# Shaping a minibinder against PdaC

Our target was PdaC, a peptidoglycan-N-acetylmuramic acid deacetylase from Bacillales. The site ran along its largely hydrophobic N-terminal helix and extended to a neighbouring patch that included Trp104, Trp137 and Lys161.

The target sequence: MKKWLALATLPLAYTVGATLYARIKKPSRITRSLASPNTVYLTFDDGPNPYYTPQLLDLLKRYDAKATFFVVGELAQKYPHLLRRMHKEGHAIGIHHYAHKSAWQLTPHQLQQQIEQTRRIIYAITGVRTHLYRPPWGHFNAATMHIAKHDYVVLWSHIFKDWKATHNNLHLLKHPIADGSILLLHDNGDTKGADSTAPSVMLKALEGFLATATQQFLALPGEDNEC

The starting design, a helical minibinder of 93 residues: SFFDEIAKDLSDDEKDELKEAAEEYQELMRKGELSSDYGSADDDKGVLYYILGLLALAQLDPDMKKEIKRLFAEFKKKNPNATLKDFVKWLLQ

The two are predicted to dock like this:
């Protein structure tokens, strides 16, 4: 048994081990919630999407809700008008790599490029330097914490499996939700393992959630204003 | 050994699953193939890869080994019937 483990030790440590290491030794480097009274933080990964992201922005505007969008850099380049709208309408924008690739597939240099290229793209479009970072799938490699040492690494307190149109947990998107919670949702279904139409189901559940809310919805504080 | 100490809660079938998962993981890395499913706490296969990750950390870093042992003992005190799979799921939350 130890022989077969020894052969896999370095690859495992770089990937699944690094992901666990951050949670065990560096929990203060990871943001899963904030101490914010009467506040819930909506966050959306994998966008922008030219069909669903505008519908989401319209919905958020109707309820005077602000959110945080962790965008894929190549999609941000393709749909810069959606990032300009996010910024103009008071939302925060964070980094979700340049391509939607796991840090487990990336060398340290490649990971750095994924993050910095996307940061520069967001800045070129909006004039804002973001320090908000969410790694795809919540995957860390051994270089993640060093490369992101000046970033807020944001995970979540609530997940709803909303990348699936069916067999999701969107029935749990209802009140009460604890103050300061960070909710993970997705405005794009065109990623590996997701259903392309899943955001339509998420938008319906989100409208019900917003319509009955007694808490405010704010964008995450993301240094664009402070670092 | 550290593996033998924490593996006491694993059946022979579960130990075989870990060996197979380790061999599969090496093959995926050799091929340059990555599965996004490895990040899900709800996926039994993903949980096995994370158990292997704990073992790898303990093997490389004596301070991590001590911390993992302390956390597991603490978790078991509060959850006497909890398995190693339950512990890994708790760490990933």

Every structure and binding effect here was computed rather than measured, and may be mistaken. Each variant was made from the working design, the best up to that point, and compared with it. All mutations were in the binder.

## 1. Y25W/Y49M/A56T

We begin along the target's helix. Binder Tyr25 lay against target Pro11 and Leu12 and hydrogen-bonded to Thr15, Tyr49 grazed Leu12 and Val16, and Ala56 rested on Thr9.

The combination was predicted to be damaging. Trp25 shifted toward target Thr15 and Trp104, Met49 stayed peripheral, and Thr56 added Leu12 and Ala13. Losing the tyrosine's seat on the helix may have outweighed those additions.

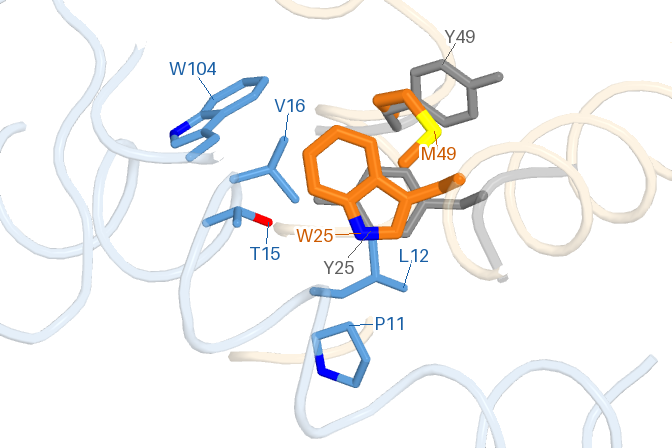
Y25W and Y49M near target Pro11, Leu12, Thr15, Val16 and Trp104, with old side chains in gray, new ones in orange and target residues in blue. These views use one predicted model apiece and draw its polar contacts as dashes; the description keeps to bonds found in a majority of the models.

## 2. A22Y/Q26W/L57V

Binder Ala22 touched target Trp4. Gln26 met Leu7 and Ala8, with a hydrogen bond to the Leu7 backbone, while Leu57 covered Gly17 and Tyr21.

This variant, too, came out as damaging in the prediction. Tyr22 gained a hydrogen bond to the target's Trp4 backbone, but Trp26 kept only Ala8, and Val57 sat on Ala13 and Gly17. Valine was perhaps too short to reach target Tyr21.

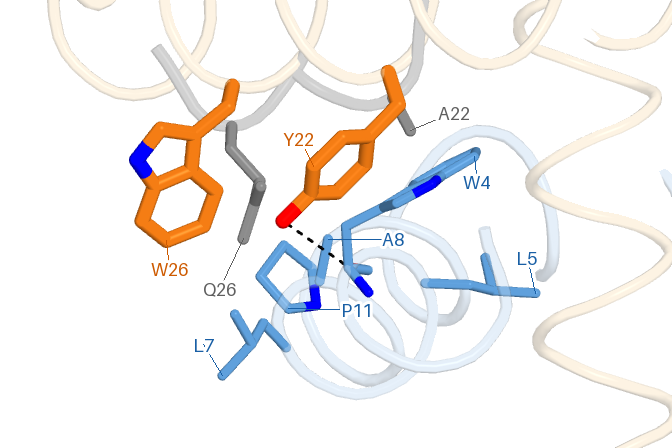
A22Y and Q26W beside target Trp4, Leu7 and Ala8.

## 3. Q26L/D42A/L57A

Binder Gln26, on target Leu7 and Ala8, and Leu57, on Gly17 and Tyr21, changed again. So did Asp42, which formed a salt bridge with target Lys161.

The predicted effect was damaging. Leu26 added target Pro11 but gave up the hydrogen bond, and neither alanine held a steady contact. Glycine leaves a hollow on a helix surface, so shortening Leu57 plausibly left a gap over target Gly17, although the other mutations could have contributed.

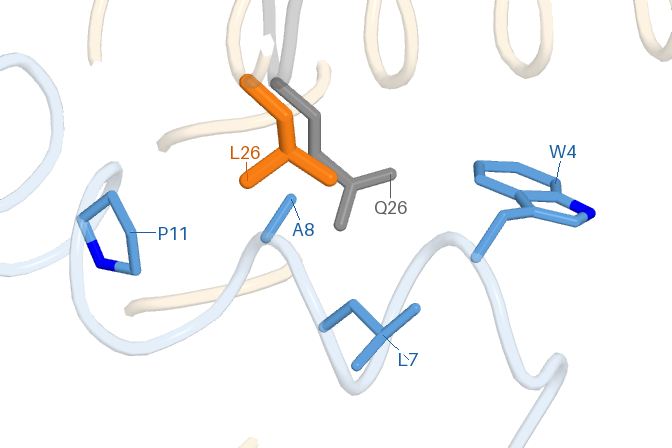
Q26L with target Trp4, Leu7, Ala8 and Pro11.

## 4. F3Y

Binder Phe3, in the first helix, touched target Met1.

Adding a hydroxyl was predicted to be advantageous, and this variant became the working design. Tyr3 lay against target Lys2, Trp4 and Leu5, while binder Leu52 lost Trp4. No new hydrogen bond appeared, so the benefit probably came from a better-seated ring.

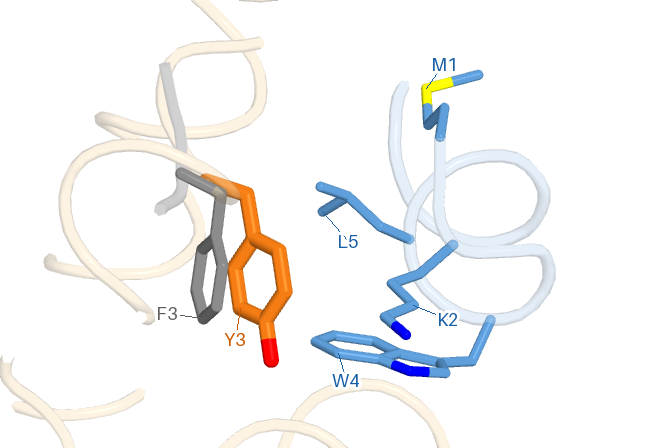
F3Y among target Met1, Lys2, Trp4 and Leu5.

## 5. E67K

Binder Glu67 only brushed target Ile24 and Lys25.

Reversing its charge was predicted to be tolerated, but without a gain it was not carried forward. Lys67 leaned on target Ile24, and charge seemed to matter little at this edge.

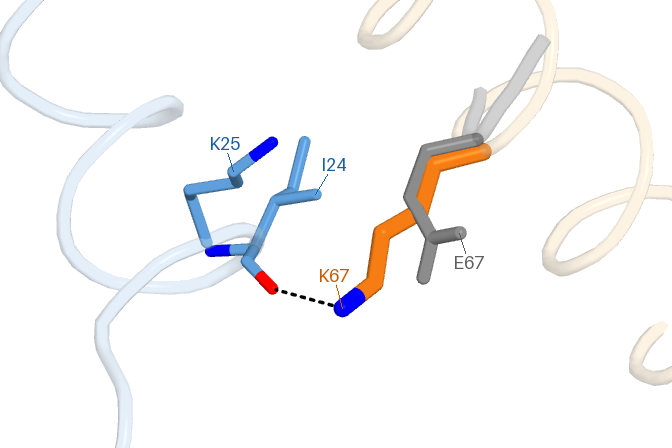
E67K next to target Ile24 and Lys25.

## 6. L71V

Nearby, binder Leu71 made contact with target Ile24.

The smaller valine was tolerated in the model, and the working design stayed as it was. Val71 hardly reached target Ile24, suggesting that this contact contributed little.

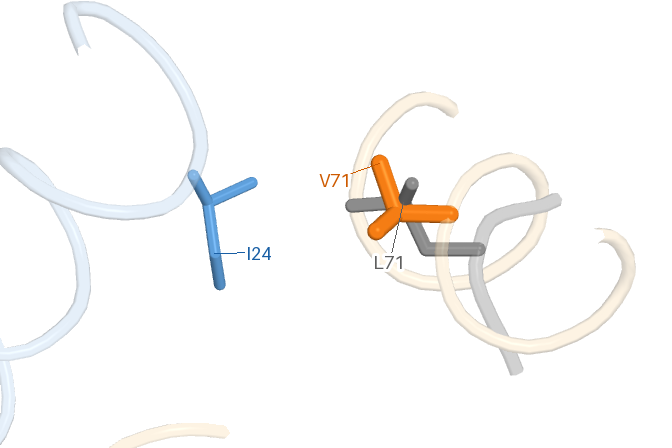
L71V opposite target Ile24.

## 7. Y25M/M64F/L92H

Binder Tyr25 now lay on target Leu12 and Val16, still hydrogen-bonded to Thr15. Met64 spanned Tyr21, Ile24 and Lys25, and Leu92 touched Leu20 and Arg23.

Together, these mutations were predicted to be damaging. Met25 touched target Leu12, Thr15 and Trp104, while Phe64 and His92 kept their predecessors' partners, His92 adding a backbone hydrogen bond to Arg23. Removing the ring at 25, or placing polar histidine against target Leu20, could have been the cost.

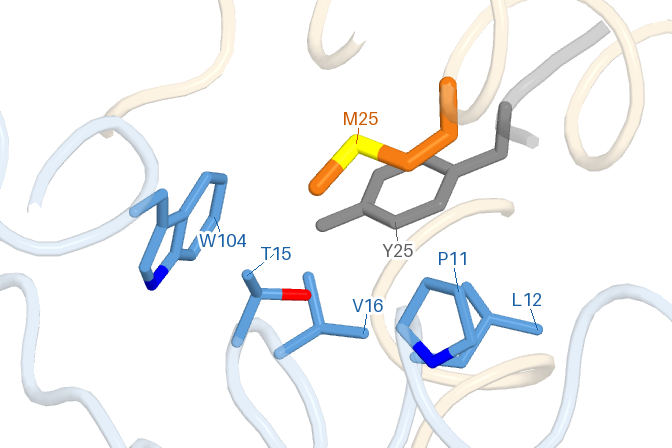
Y25M near target Leu12, Thr15, Val16 and Trp104.

## 8. Y25F/M29Y/L91I

Again binder Tyr25 started on target Leu12 and Val16, with its hydrogen bond to Thr15. Met29 touched Pro11 and Thr15, and Leu91 bridged Leu20 and Ile24.

The prediction was advantageous, and all three mutations entered the working design. Phe25 covered target Pro11, Leu12 and Thr15, Tyr29 took over the methionine's partners, and Ile91 added Arg23. Aromatic rings often sit well against proline, which may explain the gain, though no mutation was tested alone. The hydrogen bond from position 25 was apparently dispensable.

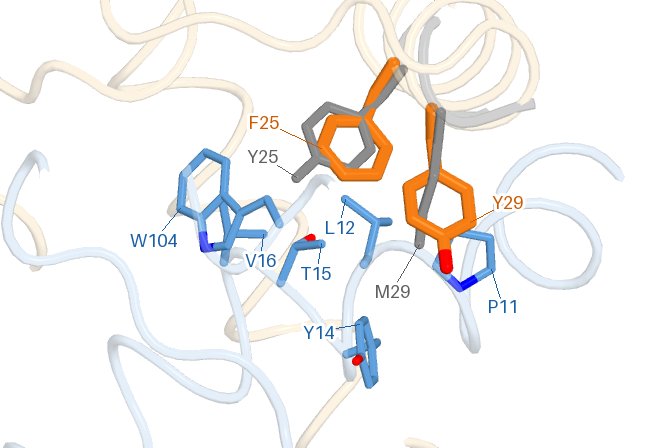
Y25F and M29Y along target Pro11, Leu12, Tyr14 and Thr15.

## 9. G39T

Now to the binder's long loop, where Gly39 made only glancing contact with target Trp104 and His139.

Threonine was predicted to be tolerated and was not adopted. It settled against target Trp104, so there seemed to be room for a side chain but little to gain from this one.

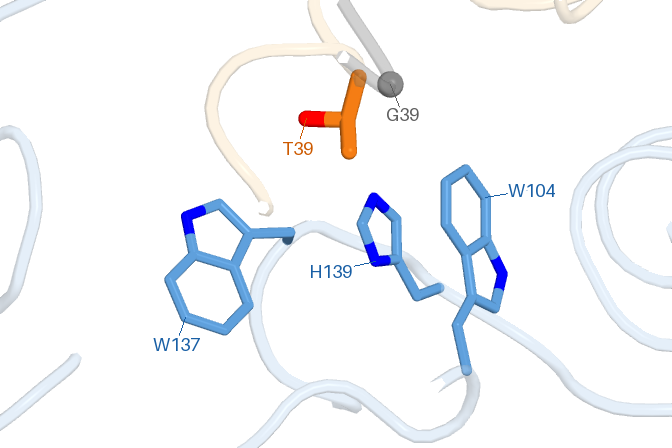
G39T with target Trp104, Trp137 and His139.

## 10. D42E/A56Q/Q59F

Binder Asp42 paired with target Lys161, Ala56 nestled against Thr9, Leu12 and Ala13, and Gln59 touched Met1 and Thr9.

Modelling marked this set as damaging. Glu42 kept the salt bridge, Gln56 hydrogen-bonded to the target backbone at Thr9 and Ala13, and Phe59 moved to Lys2. Elsewhere, binder Tyr3 lost target Trp4 and Leu57 lost Tyr21. Extra bulk at the close-fitting position 56 may have disturbed the packing along the helix.

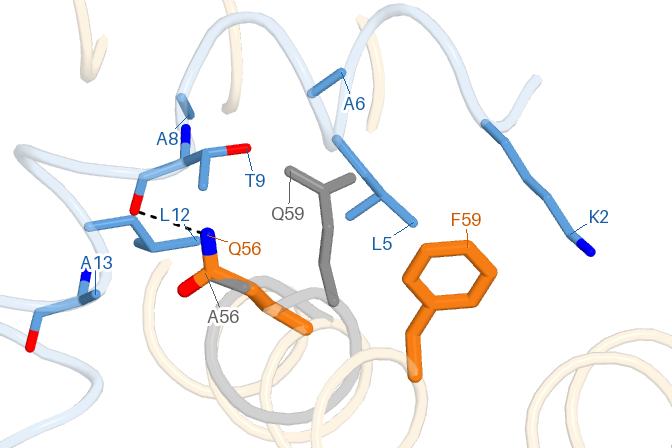
A56Q and Q59F facing target Lys2, Thr9, Leu12 and Ala13.

## 11. S36G

Binder Ser36 lay against target Trp137 and hydrogen-bonded to it.

Removing the side chain was predicted to be tolerated, leaving the working design unchanged. Gly36 merely skimmed target Trp137 and His139, so the serine's hydrogen bond was probably worth little.

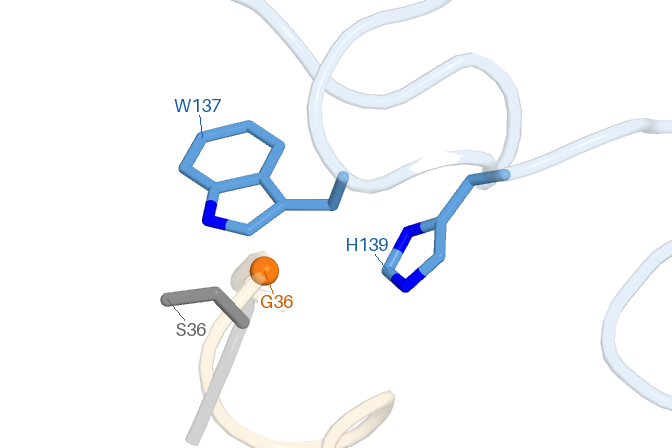
S36G beside target Trp137 and His139.

## 12. S35G/Y49F/L92I

Binder Ser35 was only loosely in touch with target His139 and Lys192, as was Tyr49 with Leu12 and Val16. Leu92 sat on Leu20 and Arg23.

This trio was predicted to be advantageous and became the working design. The Gly35 backbone hydrogen-bonded to target His139, Phe49 remained peripheral, and Ile92 kept only Leu20. Binder Leu34 also gained target Thr15, and Ser36 switched its hydrogen bond from Trp137 to Gln105. Glycine's flexibility may have let the loop settle, but the credit cannot be divided.

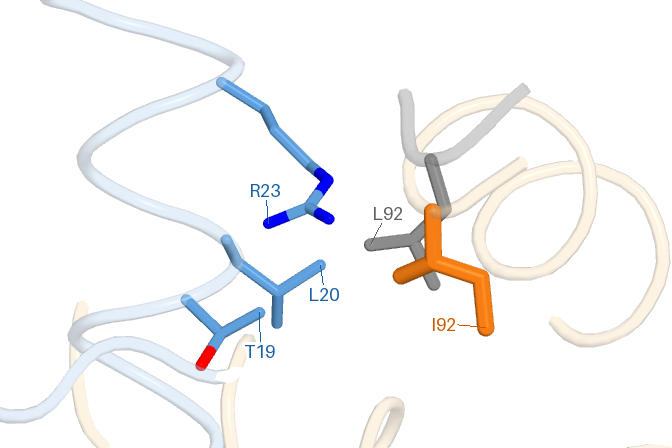
L92I near target Thr19, Leu20 and Arg23.

## 13. L18M/F25W/Y50W

Binder Leu18 grazed target Trp4, and Phe25 covered Pro11 and Leu12. Tyr50 lay between the target's helix, at Val16, Thr19 and Leu20, and its Trp104.

Here the prediction was severely damaging. Met18 stayed marginal, and both tryptophans kept the old partners, Trp25 adding target Thr15. However, binder Tyr3 lost target Leu5, Leu34 lost Thr15, and Ser36 lost its bond to Gln105. The larger rings may have crowded the interface.

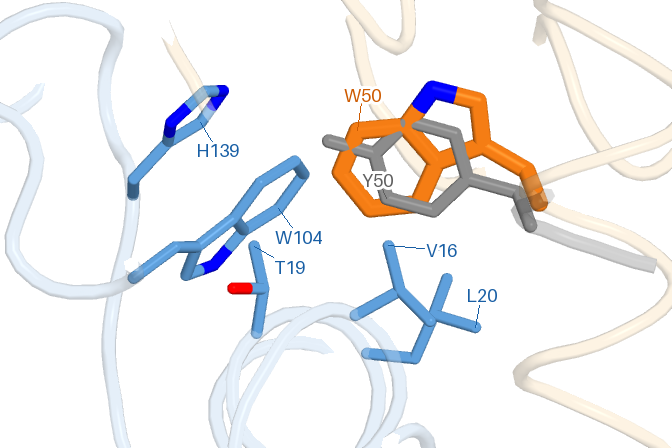
Y50W among target Val16, Thr19, Leu20 and Trp104.

## 14. D37A/Q59E/I91L

Binder Asp37 touched target Lys192, Gln59 touched Met1, and Ile91 met Leu20, Arg23 and Ile24.

These mutations were predicted to be tolerated, and none was retained. Ala37 largely withdrew, Glu59 stayed on target Met1, and Leu91 held Leu20 and Ile24. Either branched hydrophobic side chain seemed adequate at 91.

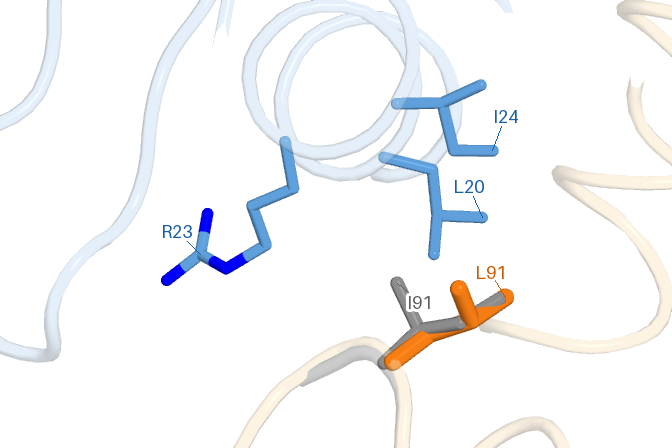
I91L against target Leu20, Arg23 and Ile24.

## 15. L18E

Binder Leu18, with its faint contact to target Trp4, was now changed alone.

Glutamate was predicted to be damaging. Its own contact was just as faint, but binder Tyr3 lost target Trp4 and Leu5. The charge may have acted indirectly, unsettling the hydrophobic cluster around that ring.

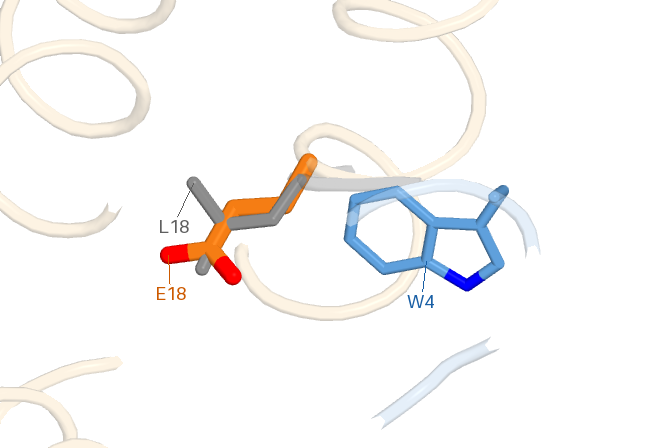
L18E next to target Trp4.

## 16. Y50W/M64L/I91K

Binder Tyr50 contacted target Val16, Thr19, Leu20 and Trp104. Met64 and Ile91 shared target Ile24, the former also reaching Tyr21 and Lys25, the latter Leu20 and Arg23.

A damaging effect was predicted. Trp50 kept the same partners, but Leu64 lost target Ile24, and Lys91 left Leu20 and scarcely reached Arg23 or Ile24. Thinner hydrophobic cover and a positive charge near target Arg23 were plausible causes, as was the larger ring at 50.

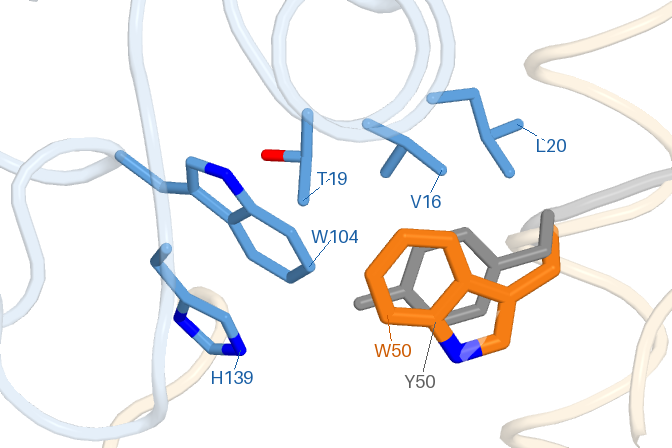
Y50W with target Val16, Thr19, Leu20, Trp104 and His139.

## 17. D42N

Binder Asp42 still formed its salt bridge with target Lys161.

Neutralizing it was predicted to be tolerated, and the working design kept aspartate. Asn42 had no lasting contact, and binder Gly32 and Ser36 lost hydrogen bonds to target Gln105. The salt bridge thus appeared dispensable, making its loss an unlikely explanation for variant 3.

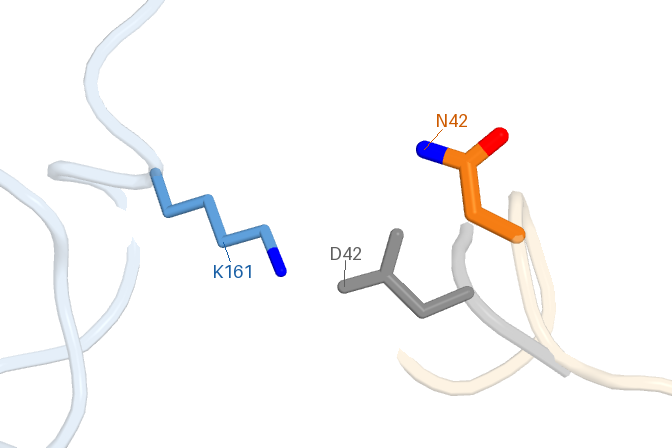
D42N opposite target Lys161.

## What this target asks of a binder

The best design was variant 12, carrying F3Y/Y25F/M29Y/S35G/Y49F/L91I/L92I. It was predicted to be far better than the start, with a confidently modelled interface.

Its sequence: SFYDEIAKDLSDDEKDELKEAAEEFQELYRKGELGSDYGSADDDKGVLFYILGLLALAQLDPDMKKEIKRLFAEFKKKNPNATLKDFVKWIIQ

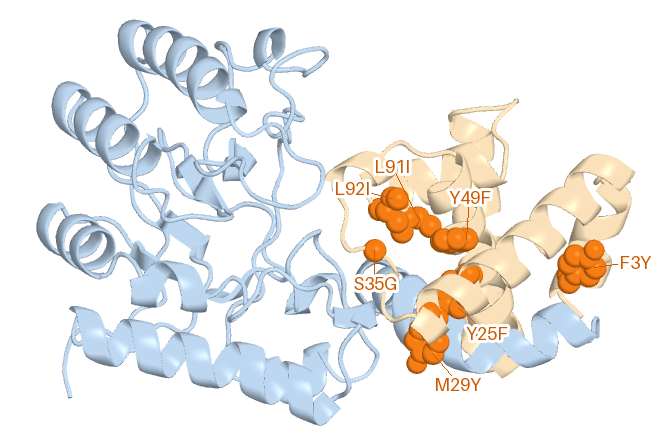
The final complex, with the target in pale blue, the binder in pale orange and side chains that differ from the start as orange spheres.

The predictions favored close, mostly hydrophobic cover along the target's N-terminal helix. Binder Tyr3 against target Lys2, Trp4 and Leu5 was the only gain traced to a single mutation. Evidence from combined mutations supported Phe25 and Tyr29 over target Pro11, a small Ala56 against Thr9 and Leu12, and a full-length Leu57 over Gly17 and Tyr21. It also supported Tyr50 between the helix and target Trp104, flexible Met64 at Ile24, and branched hydrophobic residues at 91 and 92 over Leu20.

In the binder's loop, Gly35 came with a predicted gain. Tyr38 reached deep among target residues including Trp137 and Trp163, hydrogen-bonding to Asp46 and His186, but was never varied. The side chains at binder positions 36, 42, 67 and 71 seemed to matter less.

The predictions argued against glutamate at binder position 18 and, less directly, against tryptophan at 25 or 50, replacing Gln26 with a hydrophobe, enlarging 56, shortening 57, and polar residues at 91 or 92. Overall, they favored side chains sized to fit the helix over extra bulk or added hydrogen bonds.